Researcher: The target is a putative endonuclease from Bradyrhizobium: MSDGAYLYVVKCSDESLYVGTTRTSLEARIAQHNAGTFAGYTHSRRPVQLIFSEWFDHVTDAIAAERKLKGWSRVKKLAFIRGDFTKLQTLAKRRS

The starting binder is a nanobody, numbered sequentially along its chain: QVQLQESGGGLVQAGGSLRLSCAASGRTSSIHSMGWFRQAPGKEREFVATIIWFDGVTYYTDSVKGRFTISRDNAKNTVYLQMNSLKPDDTAVYYCAARVTGLRDAYKEENYNYWGQGTQVTVSS

The two are predicted to dock like this:
């Protein structure tokens, strides 16, 4: 059957971005965050708002993308989920 | 699936203005960005402008910056292209397009999944 997952990004109450993956529905996952089900990063930063999602046919690809995206600055994350690859390339050339 | 319907095209004198509209219907919750492409006779279709749905950030091709403004009405699932200071070189069929894949280059037409039928804009000298 499907072995896929969503990669998603939420905006937290402090305006920070949280990147995650889910094999279940996006609506259910966001509700779990806002209900305080998870003890991690988003718990103290509720409510969260879904701003981006992308389906991957293979969960391993979603996890790889999640790991890559988590390692990027806020500015790089935004450029990537907006599809602004010109900006993303410019940011990659900067020192630091 | 998403359906797109453009309107607002027509004939206008150089220096004039037009406002194009594009209404989206169907599974509109999947839209990541909506934008406009144009195709002049004998030329390839080119990117004009796009607006990102989650935060309203806008992008424009250089030849229209300062003259065209893309905007949206989320309640109506509609985008607008306000075209000012029109030039004969702006004459083209304008196509509305919707991108539902967010990890792809927003400037490239191949990353736009749904397209309108097009509306003609003719700018006379």
């Amino acid at each position: 059957m499907s072995d896929g997952a969503y990669l998603y990004v939420v905006k937290c109450s402090d305006e920070s971005l949280y990147v995650g993956t889910t094999r279940t529905s996006l609506e259910a996952r966001i509700a779990q965050h806002n209900a305080g089900t998870f003890a991690g990063y988003t718990h103290s930063r509720r409510p969260v708002q879904l701003i981006f999602s992308e389906w991957f046919d293979h969960v391993t690809d979603a996890i790889a993308a999640e790991r890559k995206l988590k390692g990027w600055s806020r500015v790089k994350k935004l450029a990537f989920i907006r599809g602004d690859f010109t900006k993303l390339q410019t940011l990659a050339k900067r020192r630091s | 699936q998403v359906q797109l319907q453009e309107s607002g095209g027509g004939l206008v004198q150089a220096g004039g203005s037009l406002r194009l509209s594009c209404a989206a219907s169907g599974r509109t919750s999947s839209i990541h960005s909506m934008g406009w492409f144009r195709q002049a006779p004998g030329k390839e279709r080119e990117f004009v402008a796009t607006i990102i749905w989650f935060d309203g950030v806008t992008y424009y091709t250089d030849s229209v910056k300062g003259r065209f403004t893309i905007s949206r009405d989320n309640a109506k699932n509609t985008v607008y292209l306000q075209m000012n200071s029109l030039k004969p070189d702006d004459t083209a069929v304008y196509y509305c397009a919707a991108r539902v894949t967010g990890l792809r280059d927003a400037y490239k037409e191949e990353n736009y999944n749904y397209w309108g039928q097009g509306t003609q804009v003719t700018v006379s000298s």

Where do they meet?

Modeller: At target strands carrying Lys11 and Gln49 to Glu54, and a helix-and-loop stretch from Leu78 to Phe85. The binder's CDR2 gathers around target Arg82, while CDR3 runs from target Phe52 to Phe85. All structures and binding effects here are computed predictions, not laboratory measurements. Each mutant is built on and compared with the template, the best design so far.

Researcher: What do Leu103→Val and Ala106→Pro do in CDR3?

Modeller: Computed binding goes down. Leu103 lies against target Phe52, Glu54, Phe56, Phe80 and Ile81, and the shorter valine misses Phe56 and Ile81. Proline, which lacks a backbone NH, loses Ala106's backbone hydrogen bond with target Gly83, although binder Gly102 picks one up. Either replacement could be responsible.

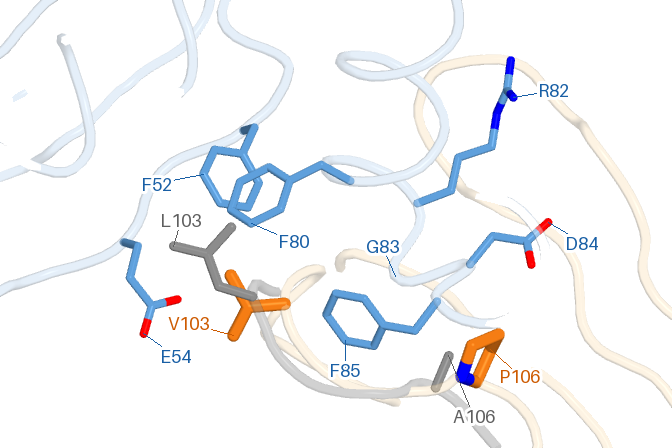
Leu103→Val and Ala106→Pro near target Phe52, Phe80 and Gly83, with old side chains gray, new ones orange and target residues blue. These views use one predicted model apiece and draw its polar contacts as dashes; only those that persist from model to model count as bonds in the text.

Researcher: And Asp55→Asn in CDR2, with Leu103→Trp and Ala106→Leu?

Modeller: Computed binding drops sharply, and the mutant has no reliable placement. Neutral asparagine cannot keep Asp55's salt bridge to target Arg82, and the larger side chains may crowd the surface around target Phe80 and Gly83.

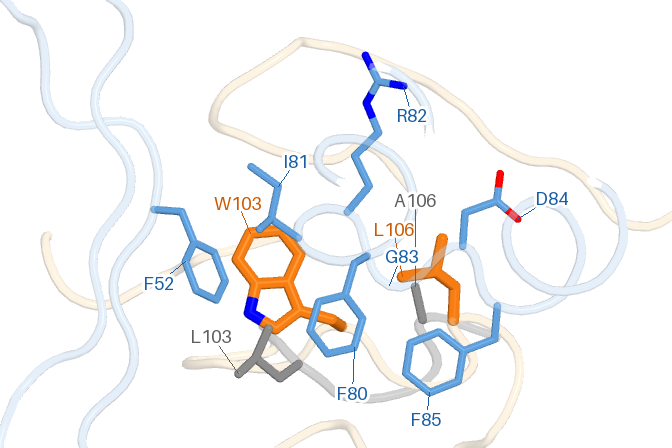
Leu103→Trp and Ala106→Leu, laid onto the template's pose, near target Phe52, Phe80 and Gly83.

Researcher: What about His32→Trp in CDR1, with Arg104→Thr?

Modeller: This lowers computed binding. His32 touches target Phe52, and tryptophan adds Ile51 and Ser53, while binder Tyr107 gains contact with target Asp84. Position 104 only grazes the target either way. These contacts don't explain the decline.

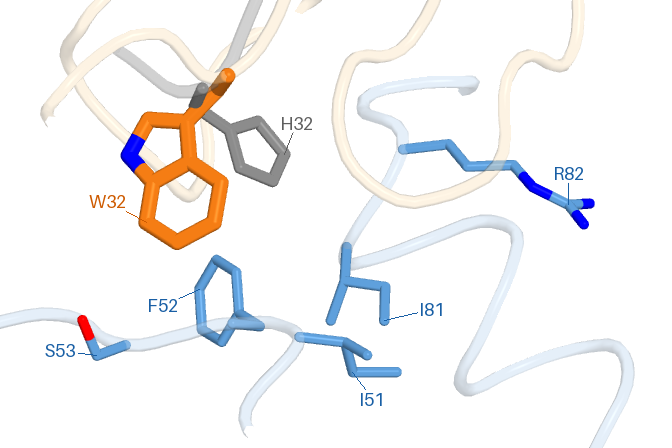
His32→Trp beside target Ile51, Phe52 and Ser53.

Researcher: Suppose we combine His32→Asn, Val100→Leu and Leu103→Phe?

Modeller: Computed binding goes up, and this becomes the template. Asn32 trades contact with target Phe52 for a hydrogen bond to the Ile81 backbone. Phe103 rests on target Glu54, Phe56 and Phe80, and position 100 still makes no lasting contact. Binder Thr101 and Gly102 now hydrogen-bond to the target Ser53 backbone. Better pairing with that strand may help, but no replacement can be credited alone.

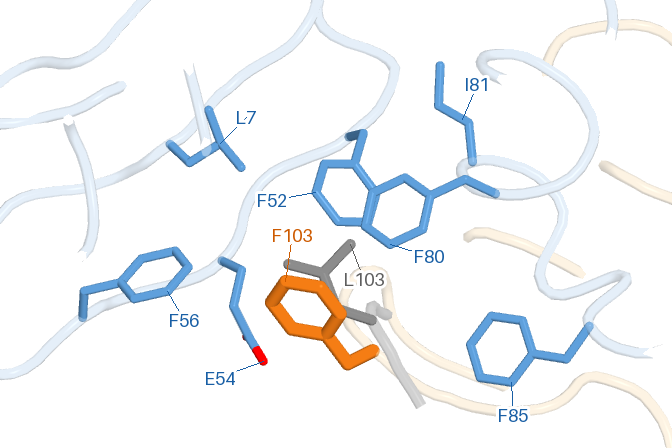
Leu103→Phe among target Phe52, Glu54, Phe56 and Phe80.

Researcher: How do Asp55→Gln and Tyr59→Trp fare in CDR2?

Modeller: Computed binding falls steeply, leaving no dependable model of the complex. Glutamine removes the charge facing target Arg82. Tyr59 both leans on and hydrogen-bonds to target Asp84, and tryptophan lacks its hydroxyl, so two polar links are probably disturbed.

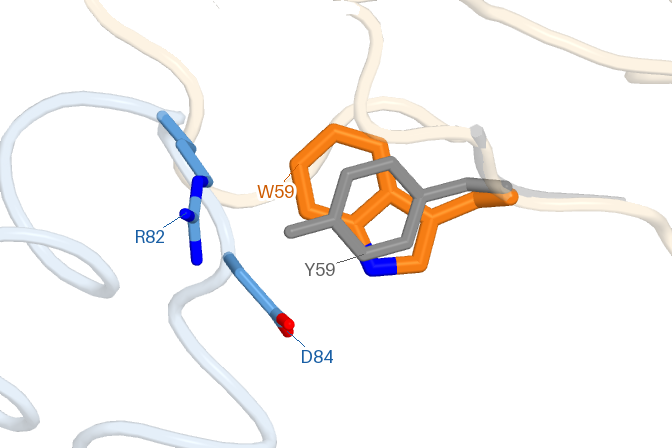
Tyr59→Trp, laid onto the template's pose, beside target Arg82 and Asp84.

Researcher: What happens with Arg99→Met and Arg104→Val in CDR3?

Modeller: There is a large fall in computed binding, and the docking is uncertain. Arg99 hydrogen-bonds to the backbone of target Arg82, which methionine's side chain cannot mimic. Arg104 hardly meets the target, making position 99 the likelier cause.

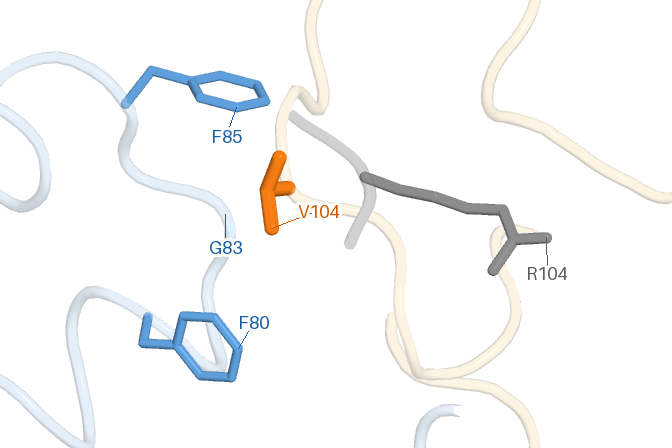
Arg104→Val near target Phe80, Gly83 and Phe85.

Researcher: And Phe54→Arg, Tyr59→Asn and Asp105→Lys?

Modeller: Computed binding goes far down, with no trustworthy arrangement. Binder Phe54 covers target Ile51, Leu78, Ile81 and Arg82, a largely greasy patch that should suit a positive charge poorly. Asn59 may fall short of target Asp84, and Lys105 reverses the charge of a residue resting on target Phe85.

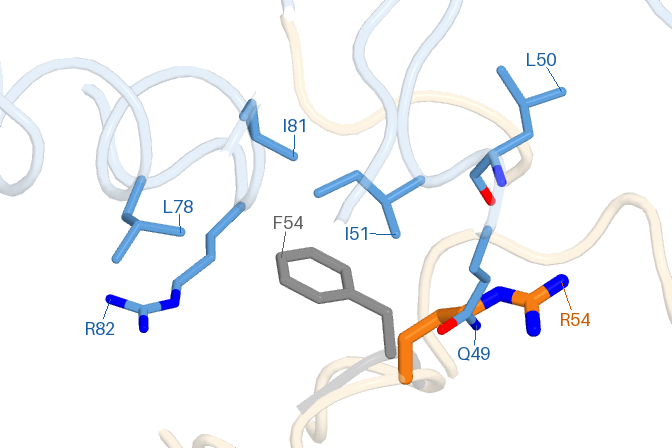
Phe54→Arg, laid onto the template's pose, near target Ile51, Leu78, Ile81 and Arg82.

Researcher: What of Val57→Glu, Tyr59→Gly and Arg104→Gln?

Modeller: Down goes computed binding, by a wide margin, and the binder finds no clear position. Val57 sits against target Arg82, but offering that arginine another acid does not rescue the mutant. Glycine removes the whole ring at target Asp84, probably a bigger loss than anything at peripheral position 104.

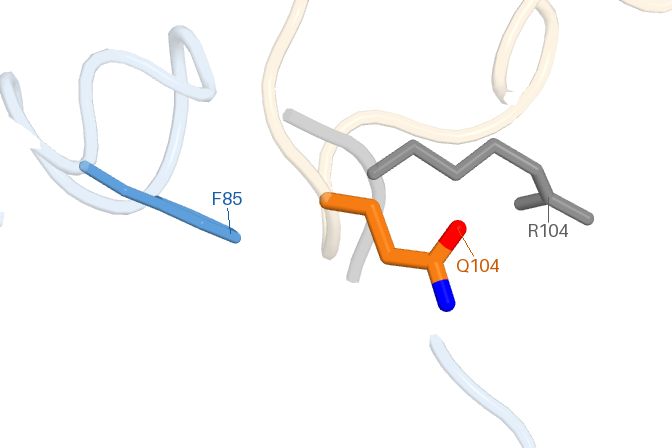
Arg104→Gln, laid onto the template's pose, near target Phe85.

Researcher: What if Tyr59→Gly is paired with Gly102→Asn?

Modeller: Computed binding is much lower, and the complex is poorly defined. Besides losing the tyrosine, the mutant adds a side chain where Gly102 pairs with the target Ser53 backbone. That close approach may leave little room.

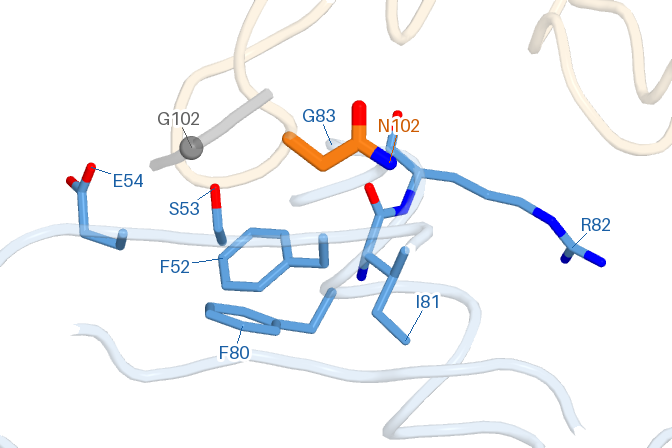
Gly102→Asn, laid onto the template's pose, near target Phe52, Ser53 and Glu54.

Researcher: How about Phe103→Pro and Arg104→Gly?

Modeller: Computed binding rises, giving a new template. Pro103 gives up target Phe56 and Phe80 but touches Phe52 and Glu54, while Gly104 stays peripheral. Binder Thr101 and Gly102 lose their bonds to the target Ser53 backbone. However, Thr101 settles against target Ile51 and Phe52, and Asn32 adds a hydrogen bond to the Ile51 backbone. A rigid proline beside a flexible glycine may reshape the loop favorably, which would make shape more important here than bulk.

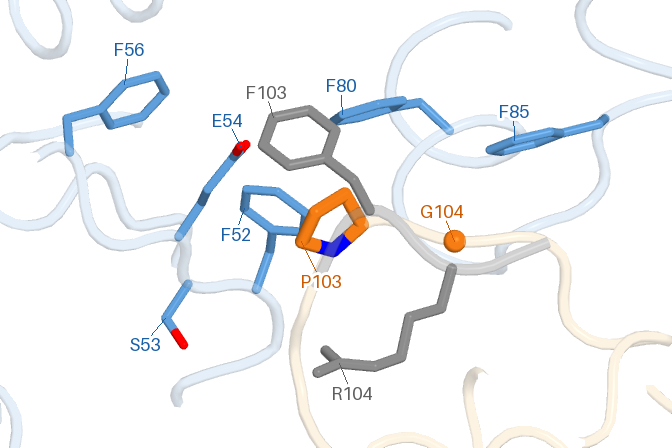
Phe103→Pro and Arg104→Gly near target Phe52, Glu54, Phe56 and Phe80.

Researcher: What do Tyr59→Lys and Arg99→Trp give?

Modeller: A severe drop in computed binding, without a credible pose. Lysine could in principle pair with target Asp84, but lacks tyrosine's flat packing surface. Bulky tryptophan is unlikely to reproduce Arg99's bond to the target Arg82 backbone.

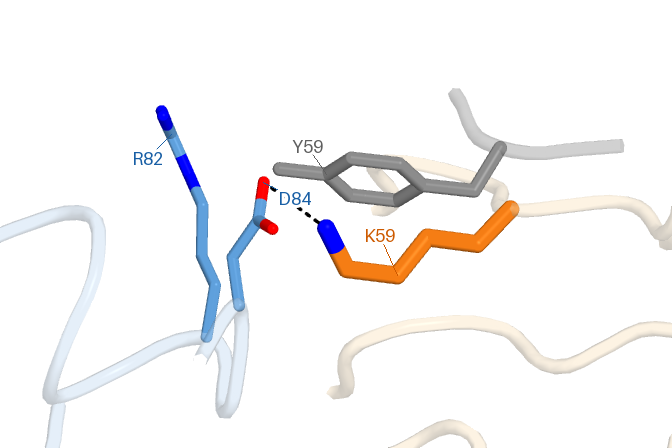
Tyr59→Lys beside target Arg82 and Asp84.

Researcher: And Phe54→Val, Arg99→Asp and Ala106→Pro?

Modeller: Computed binding goes down heavily, and the interface is unresolved. Binder Phe54, whose backbone now bonds to target Lys11, shrinks to a residue that probably covers less of Ile51, Leu78 and Ile81. The other replacements threaten the hydrogen bonds to the backbones of target Arg82 and Gly83.

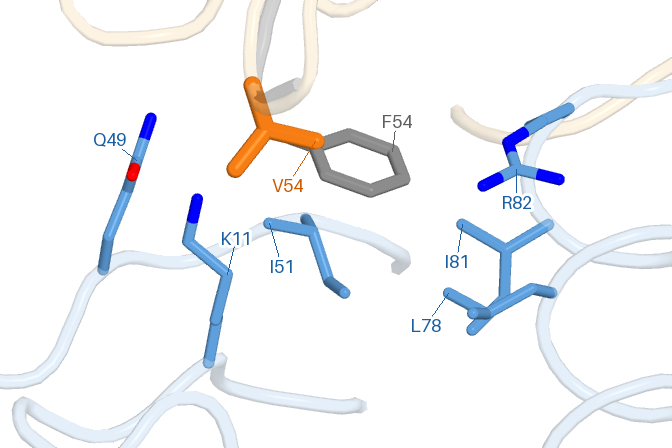
Phe54→Val, laid onto the template's pose, near target Lys11, Ile51, Leu78 and Ile81.

Researcher: What about Ile52→Ser, Arg99→Gly and Gly102→Phe?

Modeller: The mutant's computed binding is far lower, its placement doubtful. Ile52 presses on target Arg82 and Arg99 bonds to its backbone, so shrinking both likely loosens that hold. Gly102 now only skims target Phe52 and Ser53, but a ring may not fit there.

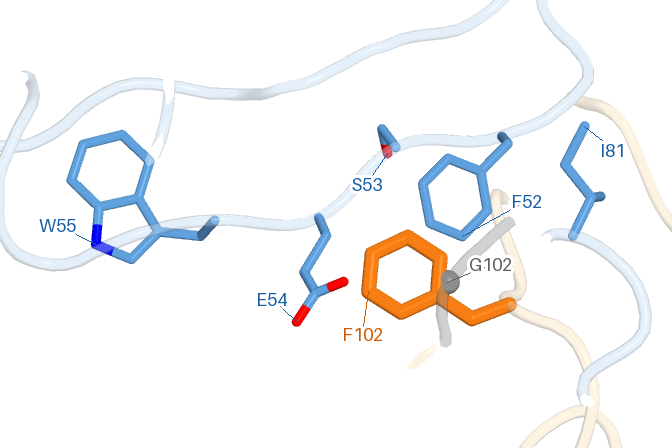
Gly102→Phe near target Phe52, Ser53 and Glu54.

Researcher: Suppose we take Arg99→Glu with Pro103→Met?

Modeller: Computed binding declines steeply, and no convincing complex emerges. Glutamate cannot donate arginine's hydrogen bond to the target Arg82 backbone. Methionine could still offer a greasy contact to target Phe52, but gives up proline's restraint on the loop.

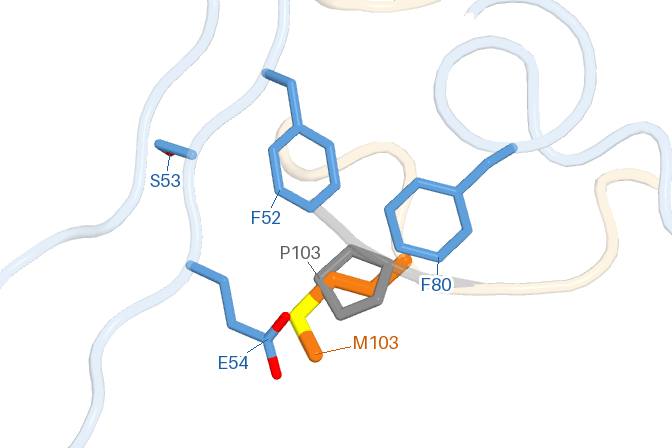
Pro103→Met, laid onto the template's pose, near target Phe52 and Glu54.

Researcher: And Arg99→Glu with Gly102→Ala and Asp105→Ser?

Modeller: Computed binding again goes far down, with no settled pose. Pro103 is intact this time, which points toward the shared loss of Arg99. Still, alanine may constrain the loop, and serine may reduce contact with target Phe85.

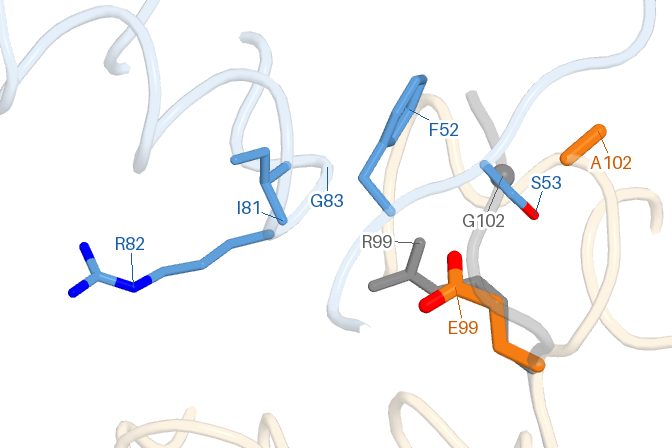
Gly102→Ala and Arg99→Glu, laid onto the template's pose, near target Phe52, Ser53 and Arg82.

Researcher: What do Asn32→Leu and Thr101→Leu do?

Modeller: Computed binding goes up, so the template takes both. Leu32 loses asparagine's bonds to the target Ile51 and Ile81 backbones and only brushes those residues. Leu101 gives up a threonine hydrogen bond to target Ser53, but spreads across Leu50, Ile51 and Phe52. Burying more of that hydrophobic strand plausibly outweighs the lost bonds, though the two replacements can't be separated.

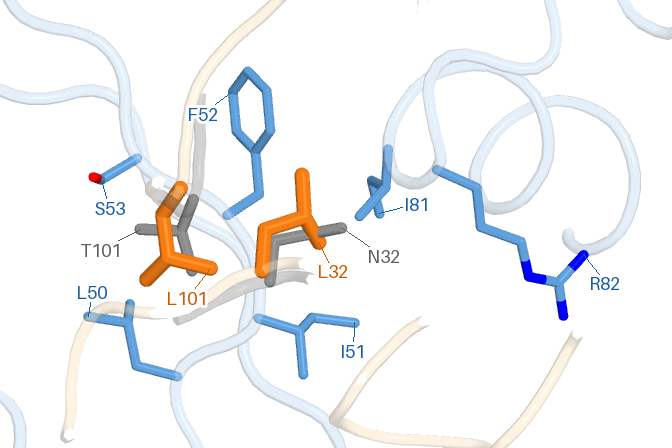
Thr101→Leu and Asn32→Leu near target Leu50, Ile51, Phe52 and Ile81.

Researcher: How do Gly102→Phe, Asp105→Trp and Ala106→Asn fare?

Modeller: They bring computed binding down sharply, and the binder cannot be placed with confidence. All three enlarge CDR3 residues: Gly102 beside target Phe52 and Ser53, Asp105 against Phe85, and Ala106 against Gly83. Crowding is a reasonable guess.

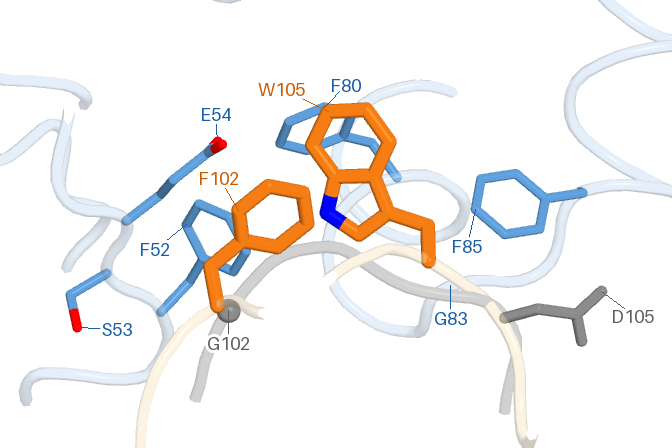
Asp105→Trp and Gly102→Phe near target Phe52, Ser53 and Phe85.

Researcher: Which design is best overall?

Modeller: The template carrying His32→Leu, Val100→Leu, Thr101→Leu, Leu103→Pro and Arg104→Gly relative to the start. Its computed binding is far higher, and its interface is confidently predicted: QVQLQESGGGLVQAGGSLRLSCAASGRTSSILSMGWFRQAPGKEREFVATIIWFDGVTYYTDSVKGRFTISRDNAKNTVYLQMNSLKPDDTAVYYCAARLLGPGDAYKEENYNYWGQGTQVTVSS

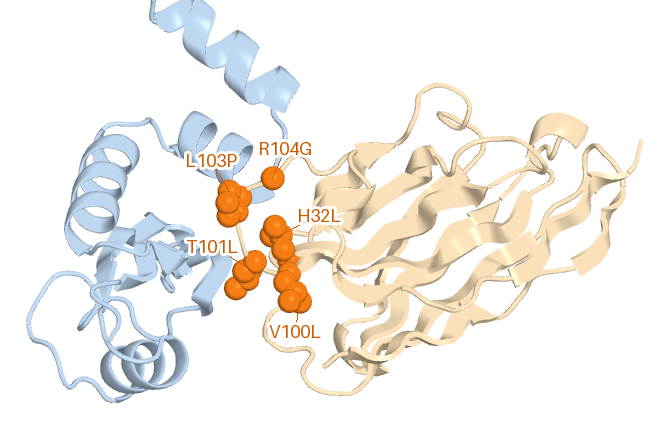
The whole final complex, with the target pale blue, the binder pale orange and side chains that differ from the start as orange spheres.

Researcher: What does this target want from a binder?

Modeller: The predictions favor a firm hold on target Arg82 and its neighbors. Binder Asp55 supplies the salt bridge, Ile52 and Val57 the hydrophobic packing, and Arg99 a hydrogen bond to the backbone. Tyr59 offers a ring and hydroxyl to target Asp84, a small Ala106 pairs with Gly83, and Asp105 rests on Phe85.

On the hydrophobic side, they favor an aromatic ring at binder position 54 over target Ile51, Leu78 and Ile81, and leucine at 101 along target Leu50 to Phe52, followed by a compact Gly102, Pro103 and Gly104. Binder positions 32, 100 and 104 accept change and make little direct contact in the best design.

They argue against neutralizing Asp55, replacing Tyr59 or Arg99, shrinking or charging binder Phe54, and enlarging Gly102 or Ala106. Every mutant carries several replacements, so the warnings about Tyr59 and Arg99, which recur in many combinations, are the best supported.